# Designing a minibinder against a flavin reductase family protein

The surface that the binder covers belongs to a flavin reductase family protein from an unclassified Actinomyces. Its strands present valines and phenylalanines alongside polar side chains. Several arginines add positive charge, and a methionine-bearing helix leads into a glycine-rich loop. The binder is a helical miniprotein of 91 residues.

Target sequence: MAISNSKTRTNVRLLRDALANFATGVTVVAYDHDGAPAGITVSSFTSVSLDPALVLVNLQKDSRAATNMDGKHFTINVLANDQLPLAMQFAGGGEQDVVVQWDHSGTAPRLADAHAYYTCRPWATYDGGDHLIVVGEVIDYHSDDESDPLVFHQSRFKEIC

Starting binder sequence: MEKAIEYLKNRYPSRYESVDIEPLEDEEEPKEEAREVLEEMKEEGIEDEDELAYFLDSIHFELINTGSAKESMIYMIYNAALALKYLEEKQ

Predicted structure:
């Protein structure tokens, strides 16, 4: 008996709610900025191709990441279900006692304990309206089969279970 | 409104650090959405500061995935304003 009064919702909110039904993982896209690691949390990850090995994320055009990642290698870190504090840290946060454990052994920084990571060289960017579609070619990757992913669905953080 | 901006600066400092100079637009659409979000908050029985924080975190993340940074900030300011006012009135 779900929806009692959809007439009060704006057209943008109706579409946003409809789009939120597509369950996703949560990623932190990490890159180097002026010698220090930086990151941005997005749920817009998609695999694109295996030959060549391509993935994409969508970044807000007016974000610092959209500007500062240009032309750089980056790592897409798939977050584990116990990494919600890291998700918020890179969604603009900074008030919690979150200590980020960085790994610098590759061509871009990455999170030490992610559920999976994909390190990419830049491949292409495309106009996506209010976002940039950023395509990367995967040059290194890893997955941890002992953890479960953090999930985002219907505007809520959830777990597989 | 000022309490909402202060809350967001404390919780999301790297996103809201420049908002004290940002003009707030008097747009009906963000206000209408914030009323709907408040009704969601009430339906979920959210009544304490920790529950409110996680609820607002979820809305924040949804907004930054689906709009421009400027629009996301405007919507979030109204969401926080109504939610914080509601929590204050419940105390």
């Amino acid at each position: 008996m779900a929806i009692s009064n959809s007439k009060t919702r704006t057209n943008v909110r109706l579409l946003r709610d409809a789009l939120a039904n597509f369950a996703t993982g949560v990623t932190v896209v990490a890159y180097d900025h002026d010698g220090a690691p930086a990151g941005i949390t997005v749920s817009s990850f998609t695999s694109v191709s295996l030959d060549p090995a391509l993935v994409l994320v969508n970044l807000q055009k007016d974000s610092r990441a959209a500007t500062n990642m240009d032309g750089k290698h980056f790592t897409i870190n798939v977050l584990a279900n116990d990494q919600l504090p890291l998700a918020m840290q890179f969604a603009g946060g900074g008030e919690q006692d979150v200590v980020v454990q960085w790994d610098h052994s590759g061509t871009a920084p990455r999170l030490a304990d992610a559920h999976a990571y994909y390190t990419c060289r830049p491949w292409a960017t495309y106009d996506g309206g209010d976002h940039l579609i950023v395509v990367g070619e995967v040059i290194d990757y890893h997955s941890d089969d002992e953890s479960d992913p953090l999930v985002f669905h219907q505007s809520r953080f959830k777990e597989i279970c | 409104m000022e309490k909402a901006i202060e809350y967001l600066k404390n919780r999301y400092p790297s996103r809201y650090e420049s908002v004290d100079i940002e003009p707030l637009e008097d747009e009906e659409e963000p206000k209408e959405e914030a009323r709907e979000v408040l009704e969601e908050m009430k339906e979920e029985g959210i009544e304490d500061e920790d529950e409110l924080a996680y609820f607002l975190d979820s809305i924040h993340f949804e907004l930054i995935n689906t709009g421009s940074a400027k629009e996301s900030m405007i919507y979030m300011i109204y969401n926080a304003a109504l939610a914080l006012k509601y929590l204050e009135e419940k105390q």

All structures and effects on binding described here are computed, not measured.

In the starting model, binder helix 4 lies across the target's strands, helix 3 faces target R13, R16 and R156, and helix 2 meets the target loop at G92 to G94. Each variant makes one replacement in the reference, the best design so far, and is compared with it. Only replacements that improve on the reference are carried forward.

## 1. S58->R

S58->R, in helix 4, is expected to make little difference to binding. The serine rests against target R156. Arginine keeps that contact, reaches target F157 and hydrogen bonds to the backbone of target S155, but it also places a positive charge beside R156. Repulsion may cancel the gains, as may the loss of contacts made by binder Y54, F55 and F61.

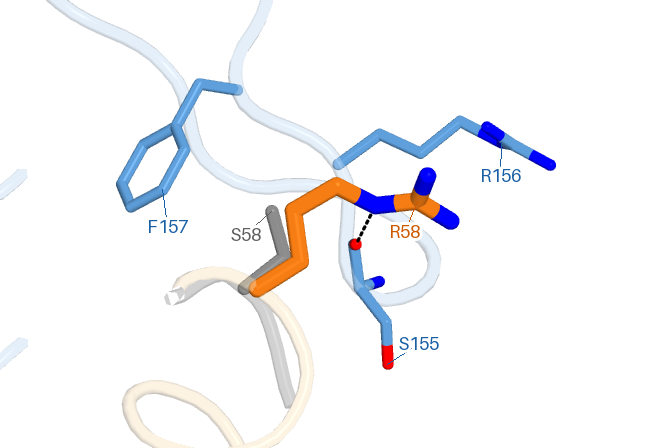
S58->R beside target S155, R156 and F157, with the old side chain in gray, the new one in orange and target residues in blue. Each close-up shows one of several predicted models, with close polar atoms joined by dashes; some don't hold up in repeat predictions, and the text doesn't count them.

## 2. A69->S

The prediction for A69->S, in helix 5, is essentially unchanged. Alanine only grazes target Q60 and D62, whereas serine settles against D62 without forming a hydrogen bond. Elsewhere, binder S14 trades a hydrogen bond to target G92 for a simple contact. The added hydroxyl seems to offer little, and A69 stays.

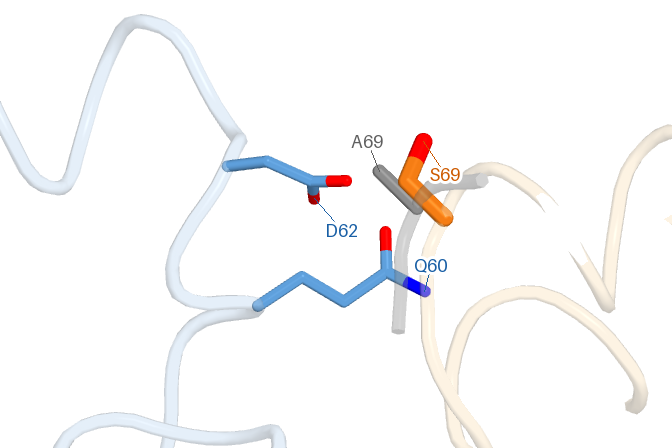
A69->S near target Q60 and D62.

## 3. E62->I

E62->I, in helix 4, is expected to hurt binding. Both side chains lie against target R16 and F152, but only glutamate hydrogen bonds to target S155. Binder S58 and L63 also lose touch with target R156 and R16, respectively. The position probably needs the carboxylate, which can accept a hydrogen bond while complementing the nearby arginine.

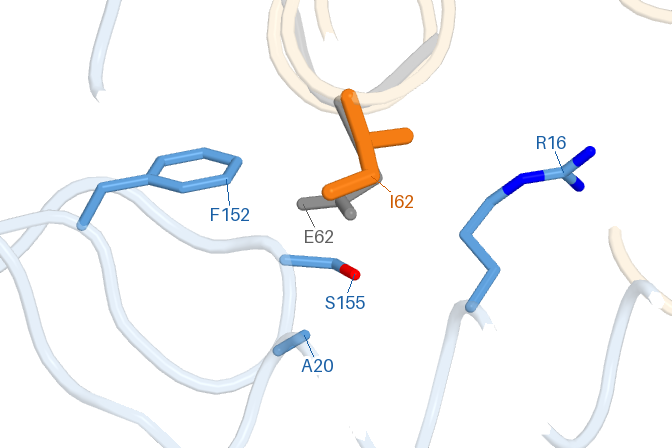
E62->I among target R16, A20, F152 and S155.

## 4. R15->M

In helix 2, R15->M is expected to help. Arginine hydrogen bonds to target Q60, while methionine gives up that bond and merely brushes target G92. Next door, binder S14 exchanges a hydrogen bond to the backbone of target G92 for one to G93.

These contacts do not clearly explain the gain. One possibility is that shielding the arginine's charge from water costs more than its hydrogen bond returns. The variant with M15 becomes the reference.

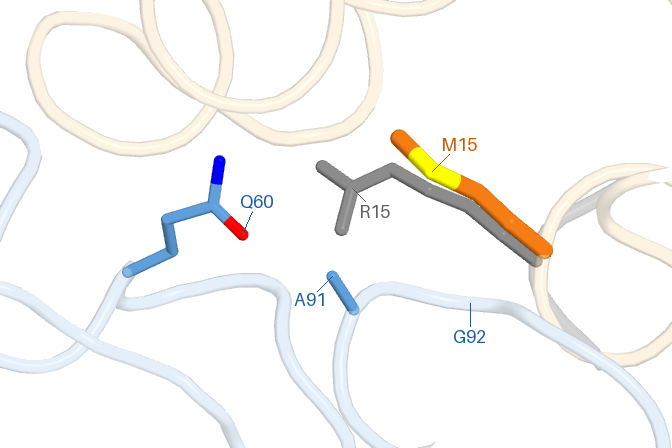
R15->M near target Q60, A91 and G92.

## 5. V37->A

Binding is expected to suffer with V37->A, in helix 3. Valine makes only a glancing contact with target R13, and alanine has no lasting contact with the target. Binder E36 and S58 also stop resting against target R13 and R156, respectively. The valine's bulk may support the residues that face these arginines, and it is retained.

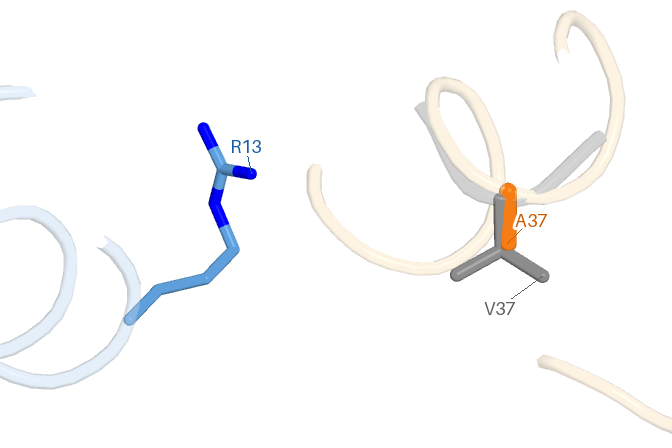
V37->A near target R13.

## 6. F55->Y

F55->Y adds a hydroxyl to a ring in helix 4 and is expected to hurt. Either ring lies against target R156, and the contact that disappears is elsewhere, a salt bridge between binder E33 and target R13. The local contacts leave the result unexplained, although the hydroxyl may be poorly accommodated.

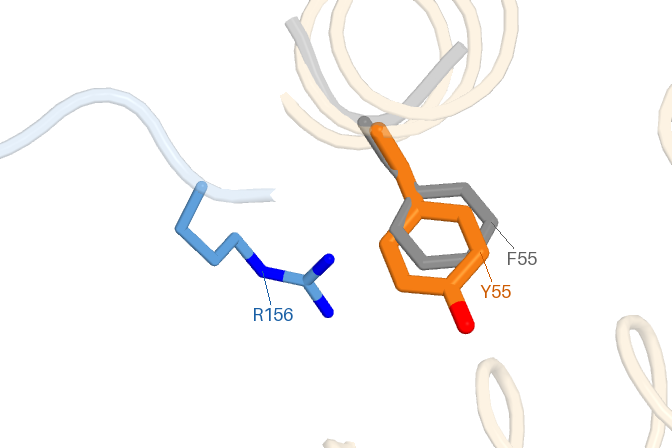
F55->Y beside target R156.

## 7. D57->Y

D57->Y, also in helix 4, is expected to hurt binding greatly. Aspartate simply touches target M88. Tyrosine reaches target A87, M88, A91 and F157 and hydrogen bonds to the backbones of A87 and M88.

The surrounding interface changes too. Binder R11 gains a salt bridge with target E95, among other new contacts, but binder P13 and S14 lose their interactions with target G93, and binder Y54 leaves target L84. The large ring may win its contacts by disturbing its neighbors' fit, so a better-connected side chain need not make a better design.

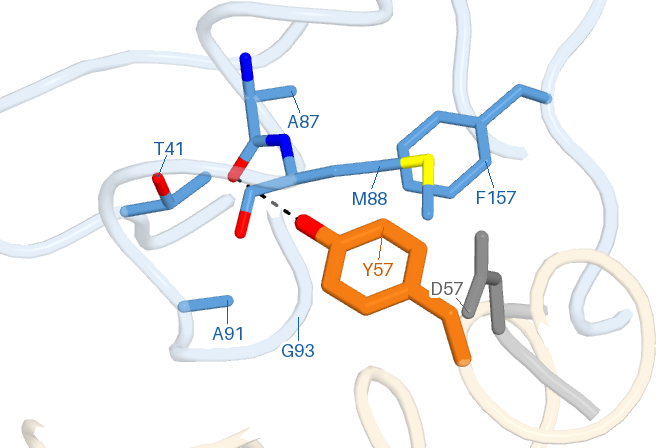
D57->Y among target T41, A87, M88, A91, G93 and F157.

## 8. F61->W

A large loss of binding is expected from F61->W, in helix 4. Phenylalanine sits in a mostly hydrophobic pocket formed by target V26, T41, V42, S43, F152 and F157. Tryptophan loses V26 and touches target A91 instead, while binder N65 loses a hydrogen bond to target S43. The larger indole probably cannot sit as the phenyl ring does, and F61 stays.

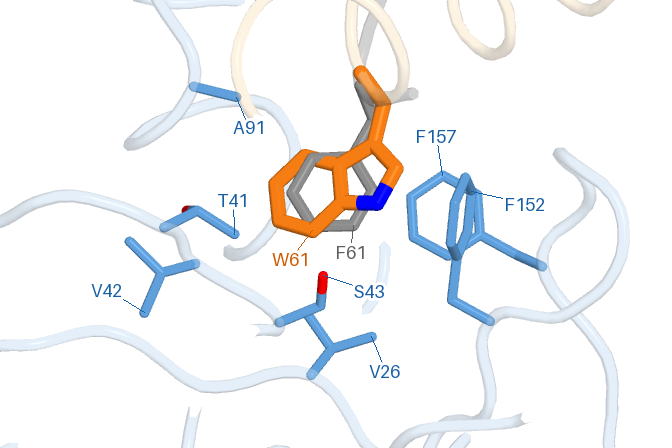
F61->W among target V26, T41, V42, S43, A91, F152 and F157.

## 9. I59->W

The helix 4 replacement I59->W is expected to hurt severely. Isoleucine scarcely reaches target R156, whereas tryptophan presses against target R13 and S155. In helix 2, binder P13 loses target G94, and binder S14 loses hydrogen bonds to target R64 and G93. Added bulk on one side of the interface may shift the binder enough to loosen the other.

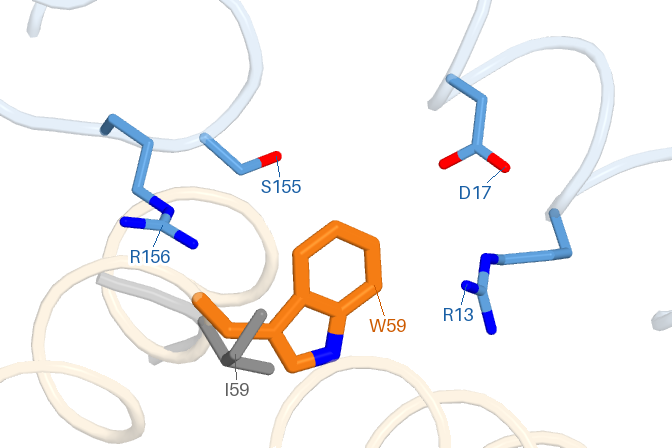
I59->W near target R13, D17, S155 and R156.

## 10. R11->Y

With R11->Y, in helix 1, binding is expected to be far weaker. Both side chains only skim target G93 and G94, so their direct contacts do not account for the drop. Binder Y12 and E29 gain contacts, but binder P13 and S14 lose the same ones as in the previous variant. An indirect disturbance of helix 2 is a plausible cause.

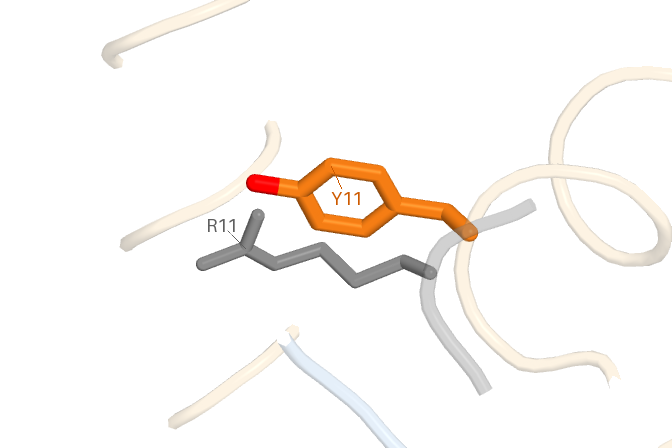
R11->Y, with no target residue close enough to be shown.

## 11. G67->Q

G67->Q, in the loop after helix 4, is expected to help binding. Glycine makes a backbone hydrogen bond to target Q60. Glutamine preserves it and adds a side-chain hydrogen bond to target R16, which binder T66 ceases to bond with. Binder E29 gains contact with target V12, while binder E33 loses its salt bridge to target R13.

The long, neutral amide may be a better-placed partner for R16 than the threonine hydroxyl. This variant, carrying M15 and Q67, becomes the reference.

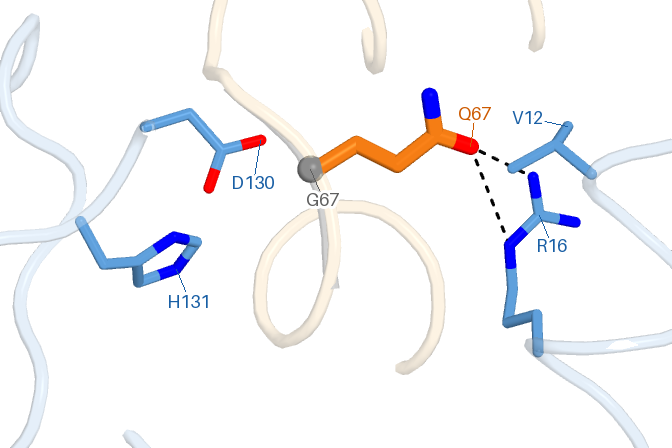
G67->Q near target V12, R16, D130 and H131.

## 12. N65->Q

Lengthening a helix 4 amide with N65->Q is expected to neither help nor hurt. Both residues hydrogen bond to the side chain and backbone of target S43 and keep a backbone hydrogen bond to target H131. Glutamine also touches target V42, but binder F61 loses its own contact there. The preserved bonds probably explain the tolerance, and N65 stays.

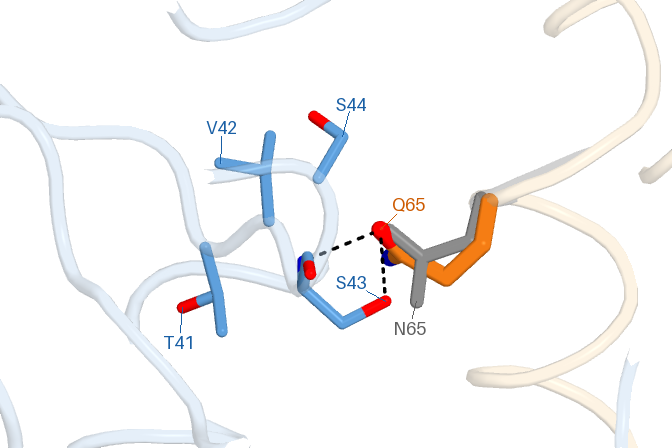
N65->Q beside target T41, V42, S43 and S44.

## 13. S68->V

S68->V, in the loop before helix 5, is expected to hurt badly. Serine lies at the edge of contact with target Q60, D62 and D130. Valine sits against D130, and binder E62 loses its hydrogen bond to target S155. A purely nonpolar side chain may screen the aspartate from water while offering no polar group in return.

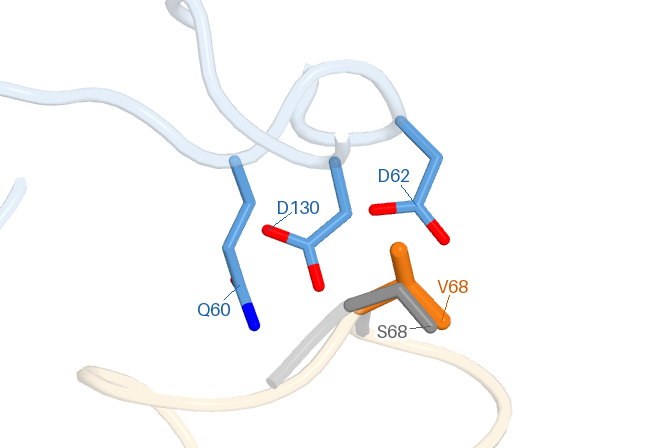
S68->V near target Q60, D62 and D130.

## 14. S68->T

At the same position, S68->T is expected to be neutral. Threonine meets target D130 more closely than serine does. Binder T66 regains its hydrogen bond to target R16 and binder S18 reaches target R64, while binder Y12 loses target G92.

Threonine resembles valine in shape but retains a hydroxyl. The comparison suggests that valine's penalty comes from lost polarity more than from branching. The reference keeps S68.

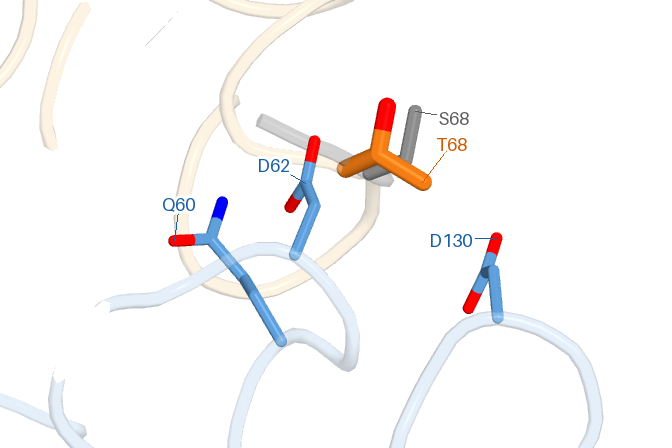
S68->T near target Q60, D62 and D130.

## 15. H60->W

Little change is expected from H60->W, in helix 4. Histidine and tryptophan each offer a ring NH, and each hydrogen bonds to the backbone of target A91. Binder Y12 loses contact with target G92. The position appears to have room for a larger ring that keeps the bond, but H60 stays.

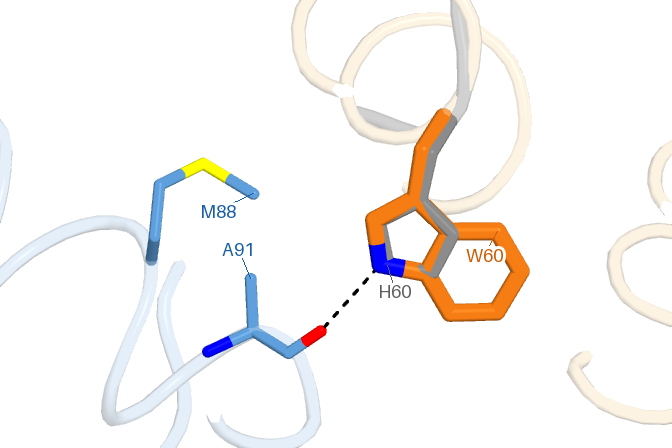
H60->W beside target M88 and A91.

## 16. E33->D

E33->D shortens an acidic side chain in helix 3 and leaves predicted binding about the same. Aspartate keeps the salt bridge with target R16 but no longer lies against target R13, and binder E40 loses its salt bridge to R13 as well. Charge may matter more than reach here. The replacement is not carried forward.

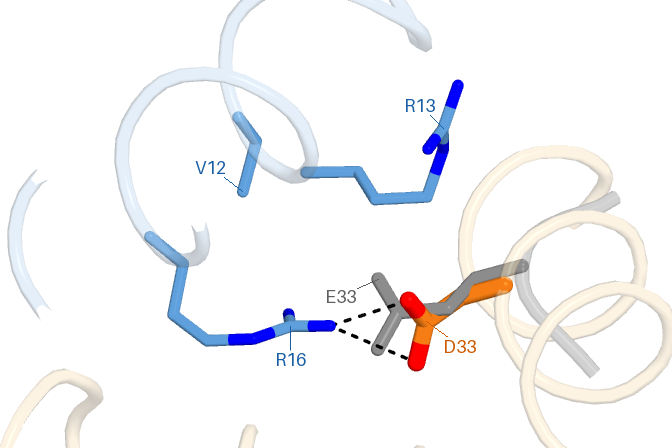
E33->D near target V12, R13 and R16.

## 17. Y12->F

Y12->F, in the loop before helix 2, is expected to have no clear effect. In the reference, tyrosine lies against target G92. Phenylalanine keeps that contact and also touches target M88. The ring seems to supply the useful surface with or without a hydroxyl, and Y12 remains.

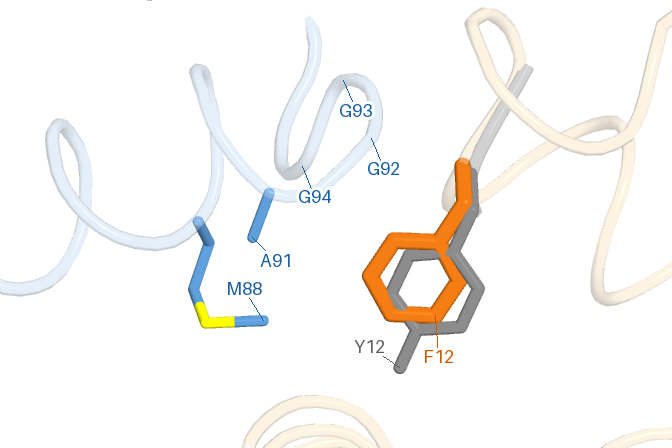
Y12->F near target M88, A91, G92, G93 and G94.

## 18. Y54->I

Binding is expected to hold steady with Y54->I, in helix 4. Tyrosine touches target L84 and hydrogen bonds to the backbone of target F157, whereas isoleucine makes no persistent target contact. Binder N65 gains a contact with target V42. The tyrosine's interactions appear dispensable or easily offset, though removing them brings no advantage.

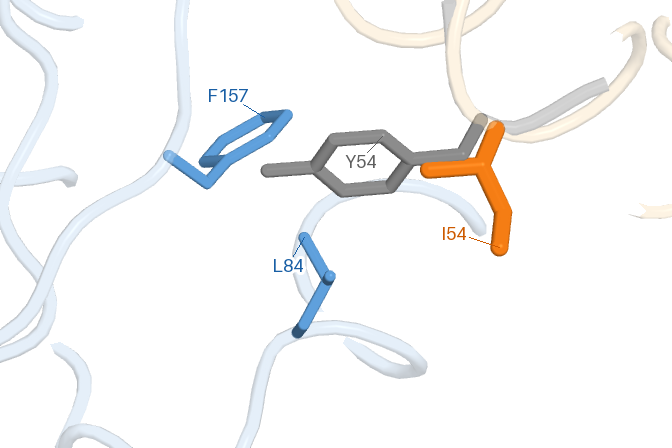
Y54->I near target L84 and F157.

## The resulting design

The best design carries R15->M/G67->Q. It is predicted to bind far better than the starting design, and its interface is modelled with confidence.

Final binder sequence: MEKAIEYLKNRYPSMYESVDIEPLEDEEEPKEEAREVLEEMKEEGIEDEDELAYFLDSIHFELINTQSAKESMIYMIYNAALALKYLEEKQ

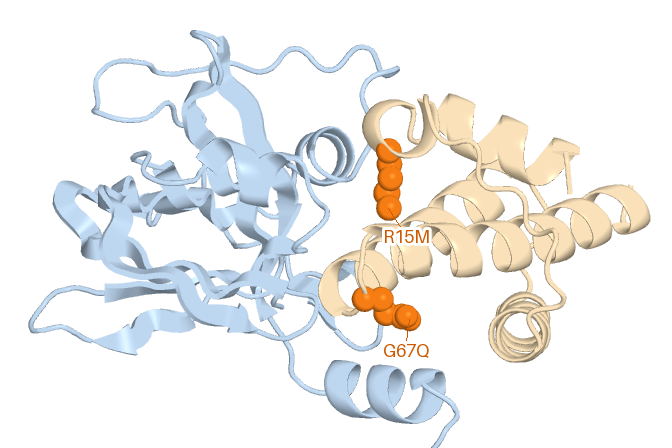
The final complex, with the target in pale blue, the binder in pale orange and the side chains introduced by R15->M/G67->Q as orange spheres.

## What this target wants from a binder

The predictions favor an interface built on helix 4 and the loop after it. Binder position 61 is best served by phenylalanine in the hydrophobic pocket, and position 62 by glutamate beside target R16 and S155. An amide of either length at binder position 65 pairs with target S43, and a ring bearing an NH at position 60 meets the backbone of target A91. In the binder's loop, glutamine at 67 reaches target R16, and a small hydroxyl-bearing residue suits 68, near target D130.

Around this center, the favored design presents acidic helix 3 residues to target R13, R16 and R156, and keeps binder P13 and S14 against the target's glycine-rich loop. Within the binder, the predictions prefer methionine to arginine at 15, valine to alanine at 37 and phenylalanine to tyrosine at 55. Binder positions 12, 33, 54, 58 and 69 tolerate the replacements tried.

The predictions argue against isoleucine at binder position 62, and most strongly against valine at 68, tyrosine at 11 or 57, and tryptophan at 59 or 61. Each of these large rings costs contacts elsewhere in the modelled interface, even when it makes new ones of its own.